# Nanobody binding to an Actinomycetes DUF5605 domain

This site on the DUF5605 domain-containing protein from Actinomycetes asks a binder to handle charge and grease side by side. An exposed glutamate and an arginine lie among hydrophobic side chains and stretches of accessible backbone, so covering the nonpolar surface risks stripping water from polar groups that then need new partners. All structures and changes in binding described here come from computation, not experiment.

Target sequence: MPDGRIDPLPSDWDAPWGGSGGVQLVYFGFNRPRFRTIVRDPADEWIVDVVDTWGMTVTRVPGVFSGSFRVELPARQFMAIRLTKVLS

Starting nanobody: QVQLVESGGGSAQPGGSLRLSCAVSGSISSLANVGWFRQAPGKQRELVARIYSANGAINYADSVKGRFTISRDNGWNTVYLQSNSLKPEDSAVYYCNVRTIGTGSTRLSEYWGQGTQVTVSS

Predicted complex (target, then binder):
Amino acid sequence: MPDGRIDPLPSDWDAPWGGSGGVQLVYFGFNRPRFRTIVRDPADEWIVDVVDTWGMTVTRVPGVFSGSFRVELPARQFMAIRLTKVLS
Amino acid sequence: QVQLVESGGGSAQPGGSLRLSCAVSGSISSLANVGWFRQAPGKQRELVARIYSANGAINYADSVKGRFTISRDNGWNTVYLQSNSLKPEDSAVYYCNVRTIGTGSTRLSEYWGQGTQVTVSS
Repeated sequence: MPDGRIDPLPSDWDAPWGGSGGVQLVYFGFNRPRFRTIVRDPADEWIVDVVDTWGMTVTRVPGVFSGSFRVELPARQFMAIRLTKVLS
Repeated sequence: QVQLVESGGGSAQPGGSLRLSCAVSGSISSLANVGWFRQAPGKQRELVARIYSANGAINYADSVKGRFTISRDNGWNTVYLQSNSLKPEDSAVYYCNVRTIGTGSTRLSEYWGQGTQVTVSS
């Protein structure tokens, strides 16, 4: 999906890859998304990293996110979003 | 360190309004969120409202939706809870809460105020 909503369930659009220990990775393959809207349970809190798998970089999106949030992406192929659940 | 001082509590009649304030002092770099919790006698402390610094997202407890509004000033030096249409079940000690996260960290640091009493007559 070019731009859209990402839900945590495998049957949703842009299905996230599984993770454990509170880490999720969503890989966009050949798509060139300008953004993705992540939708999660508002009770959970997330740290967001934008991963450029081709350029081998990881960029932290500043802050902590809950519920529905938009993640800006550089419109390149082979990007991913890494979501890390916040430990309190 | 971060210090929090709540104010604006007091007595109200049912249907009335109070505005709570939380003065935030100290270093608040890497702010994650600010919120209000409350605890009534014999009950556990519960989230009332929380606002996230990254994108302004707000989460309200179901029991206060449409009646309470969390807000803050531009510098995050003061956080407010506008509490309208007050009910006796809103009576509780209200606490301000600030959470921070260091660069590169996945762990929150948490700070609490001393609390301010809100009493709504039955």

Residues are numbered sequentially along each chain, without an antibody numbering scheme. Every mutation is in the nanobody, and each variant is compared with the reference, the best design up to that point.

Initially, the binder's Asn33, Tyr52 and Arg99 converge on target Glu45. CDR2 covers the target's Gly63–Ser66 loop, while CDR3 lies over its Ile47 and C-terminal tail.

## Arg99→His + Ile101→Tyr + Leu108→Phe

These CDR3 mutations are predicted to be very harmful. In the reference, Arg99 forms a salt bridge with target Glu45, Ile101 rests against target Ile47 and Val64, and Leu108 meets target Val86. The variant cannot be placed reliably, so its contacts are unknown. Losing a charge while adding aromatic bulk may be too much at once.

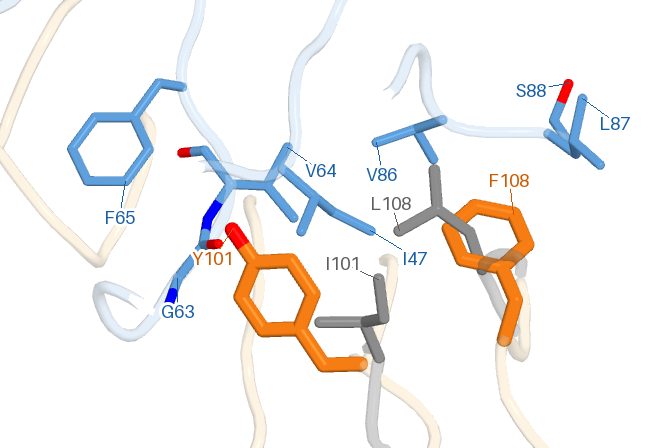
Leu108→Phe and Ile101→Tyr overlaid on the reference pose near target Ile47, Val64 and Val86, with old side chains gray, new ones orange and target residues blue. Here and below, any dashes link polar atoms that lie close in one sampled model; some don't hold up in repeat predictions, and the text doesn't count them.

## Tyr52→Gln + Ala54→Gln

The modelled interface deteriorates with this CDR2 pair. Gln52 preserves the hydrogen bond to target Glu45 but gives up tyrosine's packing against Glu45 and Val64. Gln54 loses target Gly63, and the binder's Asn55 leaves target Phe65. Flexible polar side chains seem to cover this loop less well.

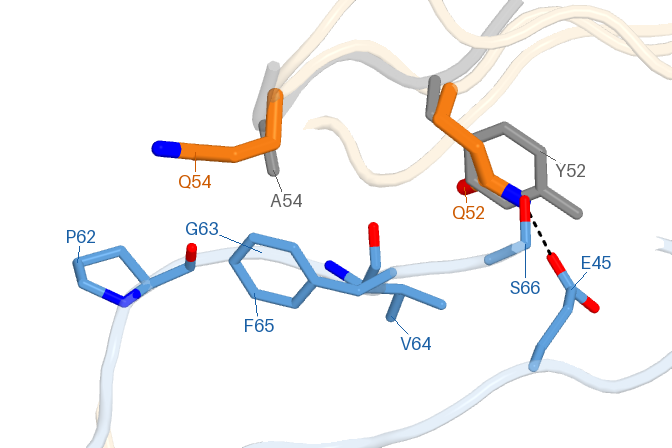
Tyr52→Gln and Ala54→Gln beside target Glu45 and the Pro62–Ser66 loop.

## Ile101→Glu + Ser105→Pro

This variant is expected to reduce affinity sharply, and no dependable binding geometry emerges. Glu101 puts a charge where isoleucine meets the target's nonpolar Ile47 and Val64. Ser105 only grazes target Ile47 and Arg60, but proline could distort CDR3. Either mutation might be responsible.

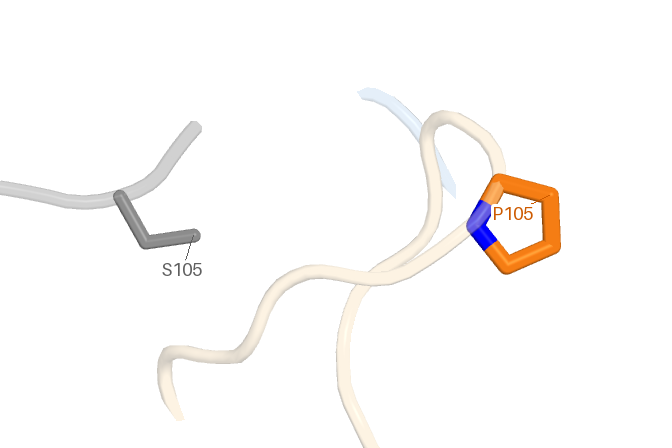
Ser105→Pro overlaid on the reference pose, with no target residue near enough to draw.

## Ile28→Leu + Thr106→Ile

The pair is computed to be favorable and becomes the reference. Ile106 retains threonine's contacts with target Ile47 and Thr84 and its backbone hydrogen bond to Leu87, and now also nestles against Leu87. Replacing a hydroxyl with hydrocarbon plausibly suits this greasy patch. Position 28 in CDR1 has no lasting target contact either way, though an indirect contribution remains possible.

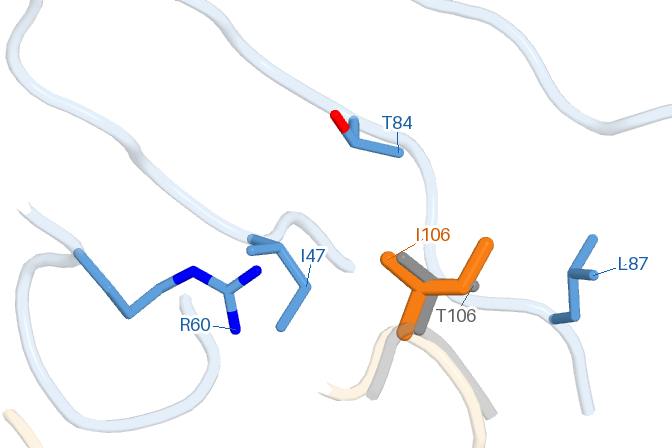
Thr106→Ile among target Ile47, Arg60, Thr84 and Leu87.

## Tyr52→Asn + Ile101→Tyr

Together these mutations are predicted to destabilize the complex severely, leaving its geometry uncertain. Asparagine offers little of the nonpolar surface that Tyr52 spreads over target Glu45, Val64 and Ser66. Tyr101 appears in a second failing variant, suggesting that its ring fits poorly beside target Ile47.

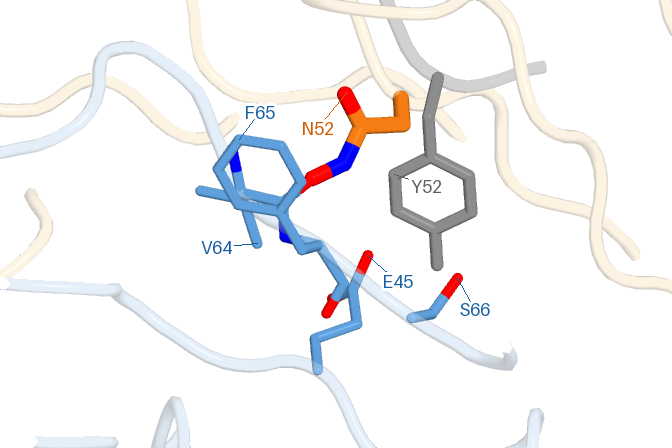
Tyr52→Asn with target Glu45, Val64, Phe65 and Ser66.

## Tyr52→Val + Arg99→Ser + Ser109→Thr

This combination is computed to be unfavorable. Val52 touches target Phe65 and Ser66 but loses Glu45 and Val64. Ser99 offers Glu45 a hydrogen bond in place of a salt bridge, and the binder's Arg50 takes over the ion pairing, apparently without making up for the losses. Position 109 stays clear of the target.

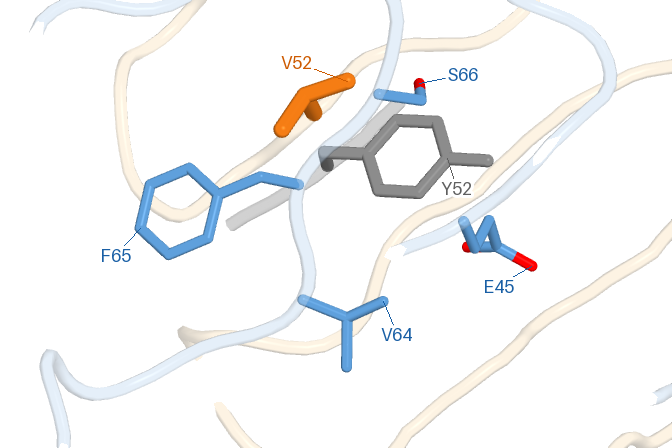
Tyr52→Val next to target Glu45 and Val64–Ser66.

## Ala54→Leu + Gly104→Lys + Ser105→Glu

A large drop in affinity is expected, and the model finds no trustworthy placement. Ala54 sits against target Gly63 and Phe65, where leucine may lack room. The other mutations add charges near target Arg60, which Gly104 brushes and Ser105 engages through a backbone hydrogen bond. Lysine could be repelled there, but the effects cannot be separated.

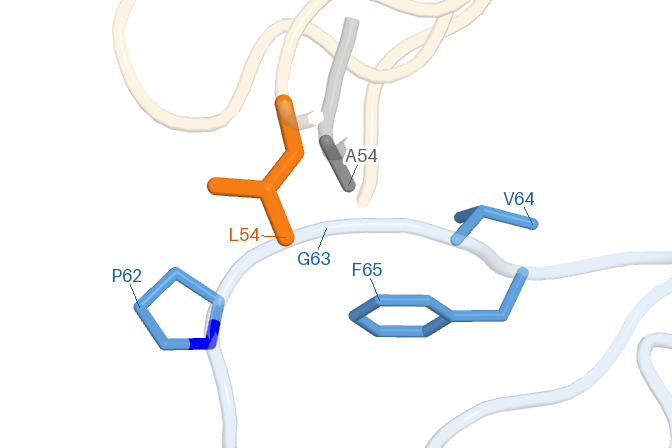
Ala54→Leu against target Pro62, Gly63, Val64 and Phe65.

## Arg50→Lys + Arg107→Phe

These mutations are predicted to be harmful. Lys50 forms a salt bridge with target Glu45, which Arg50 hardly reaches in the reference, and Phe107 leans on target Leu87 as arginine does. The contacts do not explain the loss, and an added salt bridge evidently guarantees nothing.

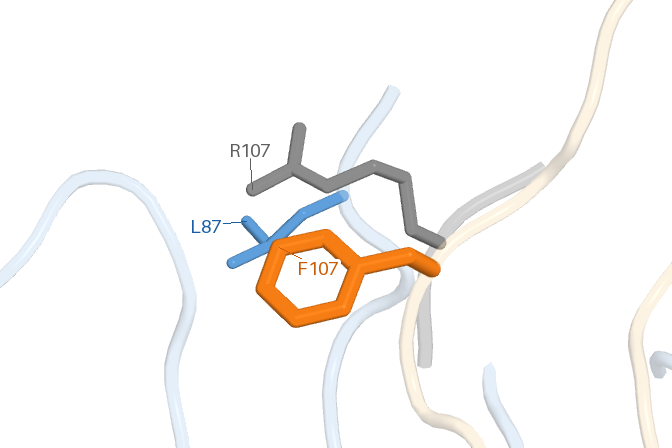
Arg107→Phe beside target Leu87.

## Asn33→Gly + Tyr52→Val + Ser109→Thr

The modelled interface improves, and all three mutations carry forward. Positions 33 and 52 both surrender hydrogen bonds to target Glu45, but the binder's Arg50 now lies along that glutamate, forms a salt bridge with it and bonds to the backbone of target Pro42. Val52 contacts Glu45, Val64, Phe65 and Ser66, while the binder's Ile101 loses target Val64. Thr109 remains outside the interface.

The earlier Val52 variant differs only in having Asn33 and Ser99 instead of Gly33 and Arg99. Context therefore matters, and removing the Asn33 side chain may let Arg50 and Val52 settle closer.

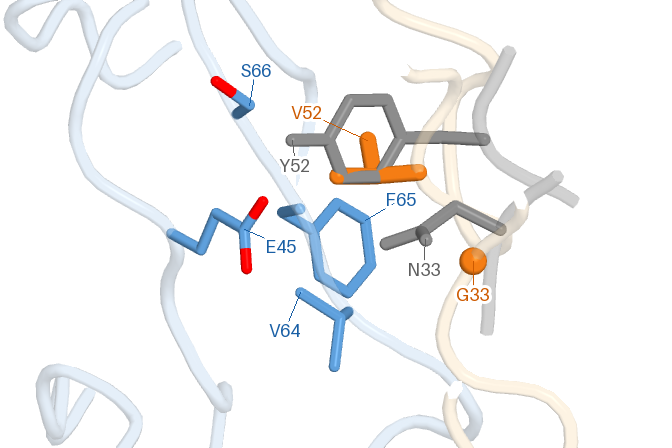
Tyr52→Val and Asn33→Gly near target Glu45 and Val64–Ser66.

## Ser105→Gly + Ile106→Leu

This variant is expected to reduce affinity. Gly105 keeps the backbone hydrogen bond to target Arg60. Leu106 still meets target Ile47 and Thr84 but loses the backbone bond to Leu87. Isoleucine and threonine both make that bond, so β-branching may hold the required extended conformation, although glycine could also loosen the loop.

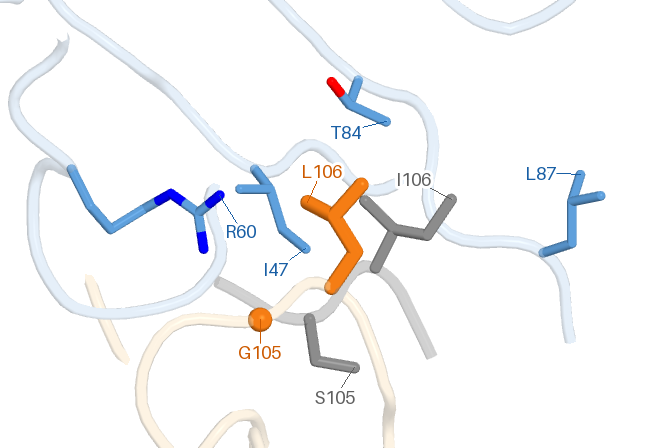
Ile106→Leu and Ser105→Gly near target Ile47, Arg60, Thr84 and Leu87.

## Arg50→Gly + Val52→Thr

The pair is computed to be highly unfavorable, with no well-defined complex. Glycine deletes the side chain that pairs with target Glu45 and hydrogen-bonds to Ser66 and the Pro42 backbone. Threonine matches valine's shape but brings a hydroxyl toward target Val64 and Phe65. Losing the arginine is probably the greater disruption.

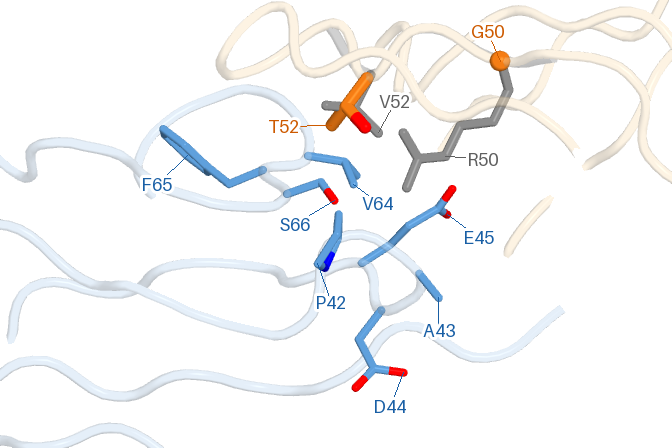
Val52→Thr and Arg50→Gly overlaid on the reference pose beside target Pro42–Glu45 and Val64–Ser66.

## Ser30→Asn + Arg99→Ser + Gly104→Tyr

These mutations are predicted to stabilize the complex, giving a new reference. Ser99 abandons the salt bridge to target Glu45, Asn30 makes no persistent contact, and Tyr104, like glycine, only skims target Arg60. The gains lie elsewhere in the binder: Ile101 reaches target Val86, and Thr103 makes a backbone hydrogen bond to Arg60. Arg50 keeps its salt bridge but releases target Pro42 and Ser66.

CDR3 may be seating itself better, though no single mutation can be credited. Arg99→Ser, earlier part of an unfavorable variant, is perhaps affordable now because Arg50 already holds Glu45 snugly.

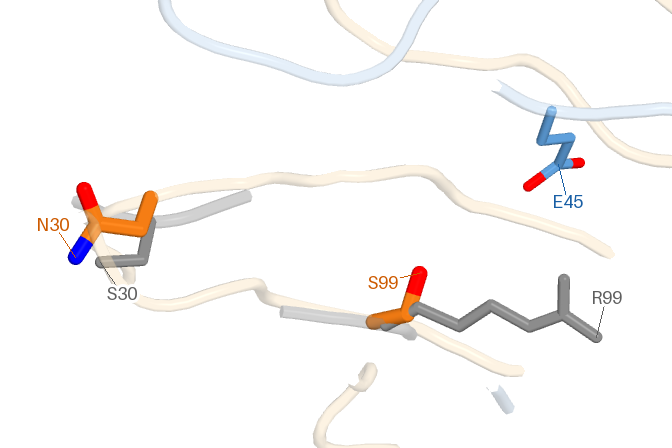
Arg99→Ser and Ser30→Asn with target Glu45.

## Arg50→His + Ala54→Phe + Ile106→Phe

The modelled interface deteriorates drastically, and its new contacts cannot be trusted. Histidine is shorter than Arg50 and mostly neutral, making it a poor partner for target Glu45. The phenylalanines may crowd positions that make backbone hydrogen bonds, from Ala54 to target Val64 and from Ile106 to target Leu87.

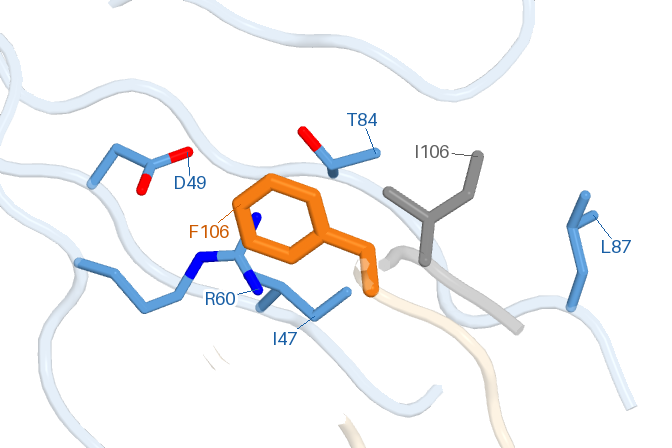
Ile106→Phe overlaid on the reference pose among target Ile47, Asp49, Arg60, Thr84 and Leu87.

## Val52→Phe + Glu110→Asp

This pair is predicted to be strongly harmful. Phe52 keeps target Glu45, Val64 and Ser66 but loses Phe65. The binder's Ser53 and Ala54 lose their hydrogen bonds to the Val64 backbone, and Arg50 no longer lies snugly against Glu45. The ring appears to wedge CDR2 away, which Ile101 regaining target Val64 does not offset. Asp110 drops only a marginal contact with target Ser88.

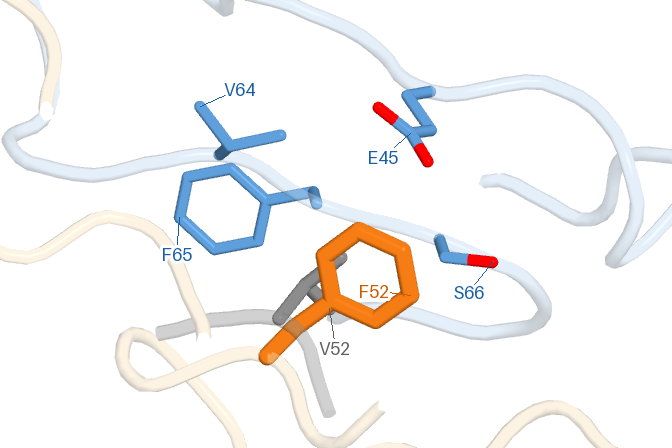
Val52→Phe facing target Glu45, Val64, Phe65 and Ser66.

## Asn55→Leu + Ser105→Tyr + Arg107→Phe

Affinity is expected to fall steeply, and the binder's position becomes uncertain. Asn55 rests against target Phe65 and Phe69 while hydrogen-bonding to the backbone of Ser66 and Ser68, which a leucine side chain cannot do. The aromatic replacements may also disturb Ser105's backbone bond to target Arg60 and Arg107's bond to the target Ser88 backbone.

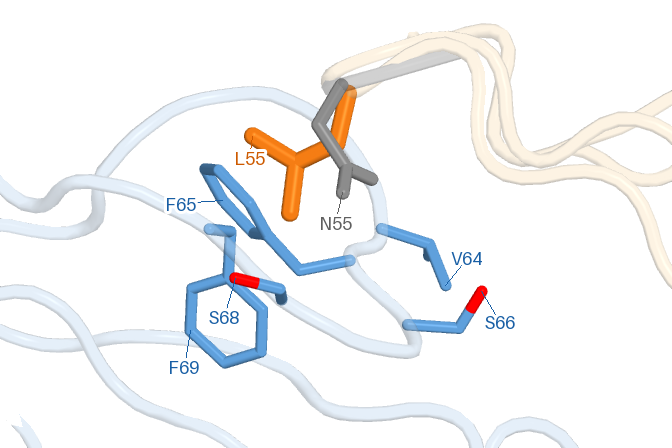
Asn55→Leu overlaid on the reference pose near target Phe65, Ser66, Ser68 and Phe69.

## Ala54→Ile + Asn55→Leu + Ser105→Tyr

This combination is predicted to destabilize the complex greatly, again without a credible geometry. Arg107 is intact here, so its replacement is not needed for such a failure. The shared Leu55 and Tyr105 remain suspects, as does Ile54, which may be too bulky to lie against target Gly63–Phe65 as alanine does.

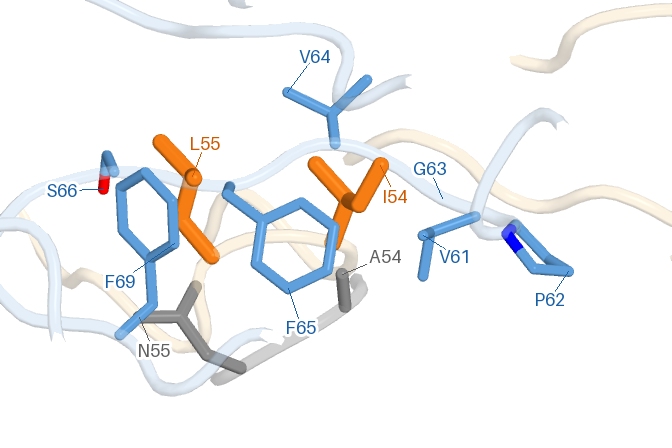
Ala54→Ile and Asn55→Leu overlaid on the reference pose along target Val61–Ser66 and Phe69.

## Ala32→Ile + Arg50→Asn

These mutations are computed to be very unfavorable, and no reliable arrangement is found. Asparagine has neither the reach nor the charge to replace Arg50 at target Glu45. Isoleucine may also overfill the CDR1 spot where Ala32 touches target Val64.

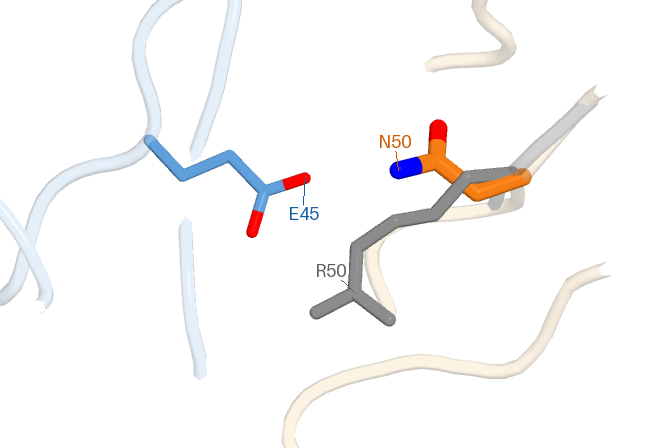
Arg50→Asn overlaid on the reference pose with target Glu45.

## The resulting design

The best design carries Ile28→Leu + Ser30→Asn + Asn33→Gly + Tyr52→Val + Arg99→Ser + Gly104→Tyr + Thr106→Ile + Ser109→Thr. Its interface is modelled with confidence, and it is predicted to bind far better than the starting nanobody.

Final sequence: QVQLVESGGGSAQPGGSLRLSCAVSGSLSNLAGVGWFRQAPGKQRELVARIVSANGAINYADSVKGRFTISRDNGWNTVYLQSNSLKPEDSAVYYCNVSTIGTYSIRLTEYWGQGTQVTVSS

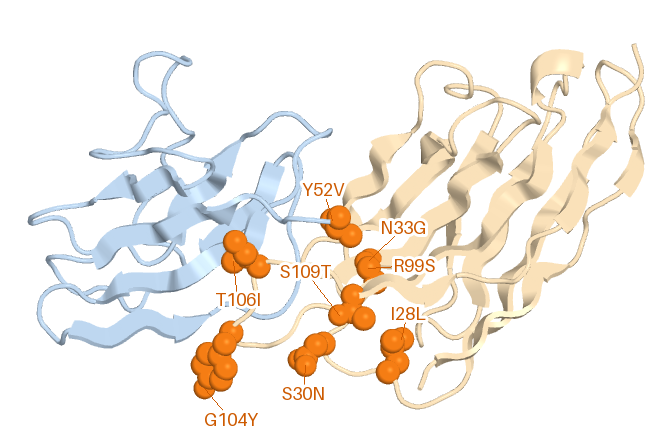
The final complex, with the target pale blue, the binder pale orange and side chains that differ from the start as orange spheres.

## What this target wants

The predictions favor a close fit to the target's backbone, supported by compact hydrophobic side chains and a well-placed positive charge. Because mutations are tested in groups, preferences at individual positions are inferences.

In CDR2, they favor Arg50 paired with target Glu45, and a small Val52, accompanied by Gly33 in CDR1, against target Val64–Ser66. Ser53, a small Ala54 and the amide of Asn55 supply hydrogen bonds to the target backbone. In CDR3, aliphatic Ile101, β-branched Ile106 and Leu108 cover target Ile47, Thr84, Val86 and Leu87, with backbone bonds securing the tail and linking Thr103 and Ser105 to target Arg60.

The predictions argue against replacing Arg50, enlarging Ala54, removing the amide at 55, putting a charge or ring at 101, using leucine or phenylalanine at 106, or returning a ring to 52 once CDR2 sits close to the target.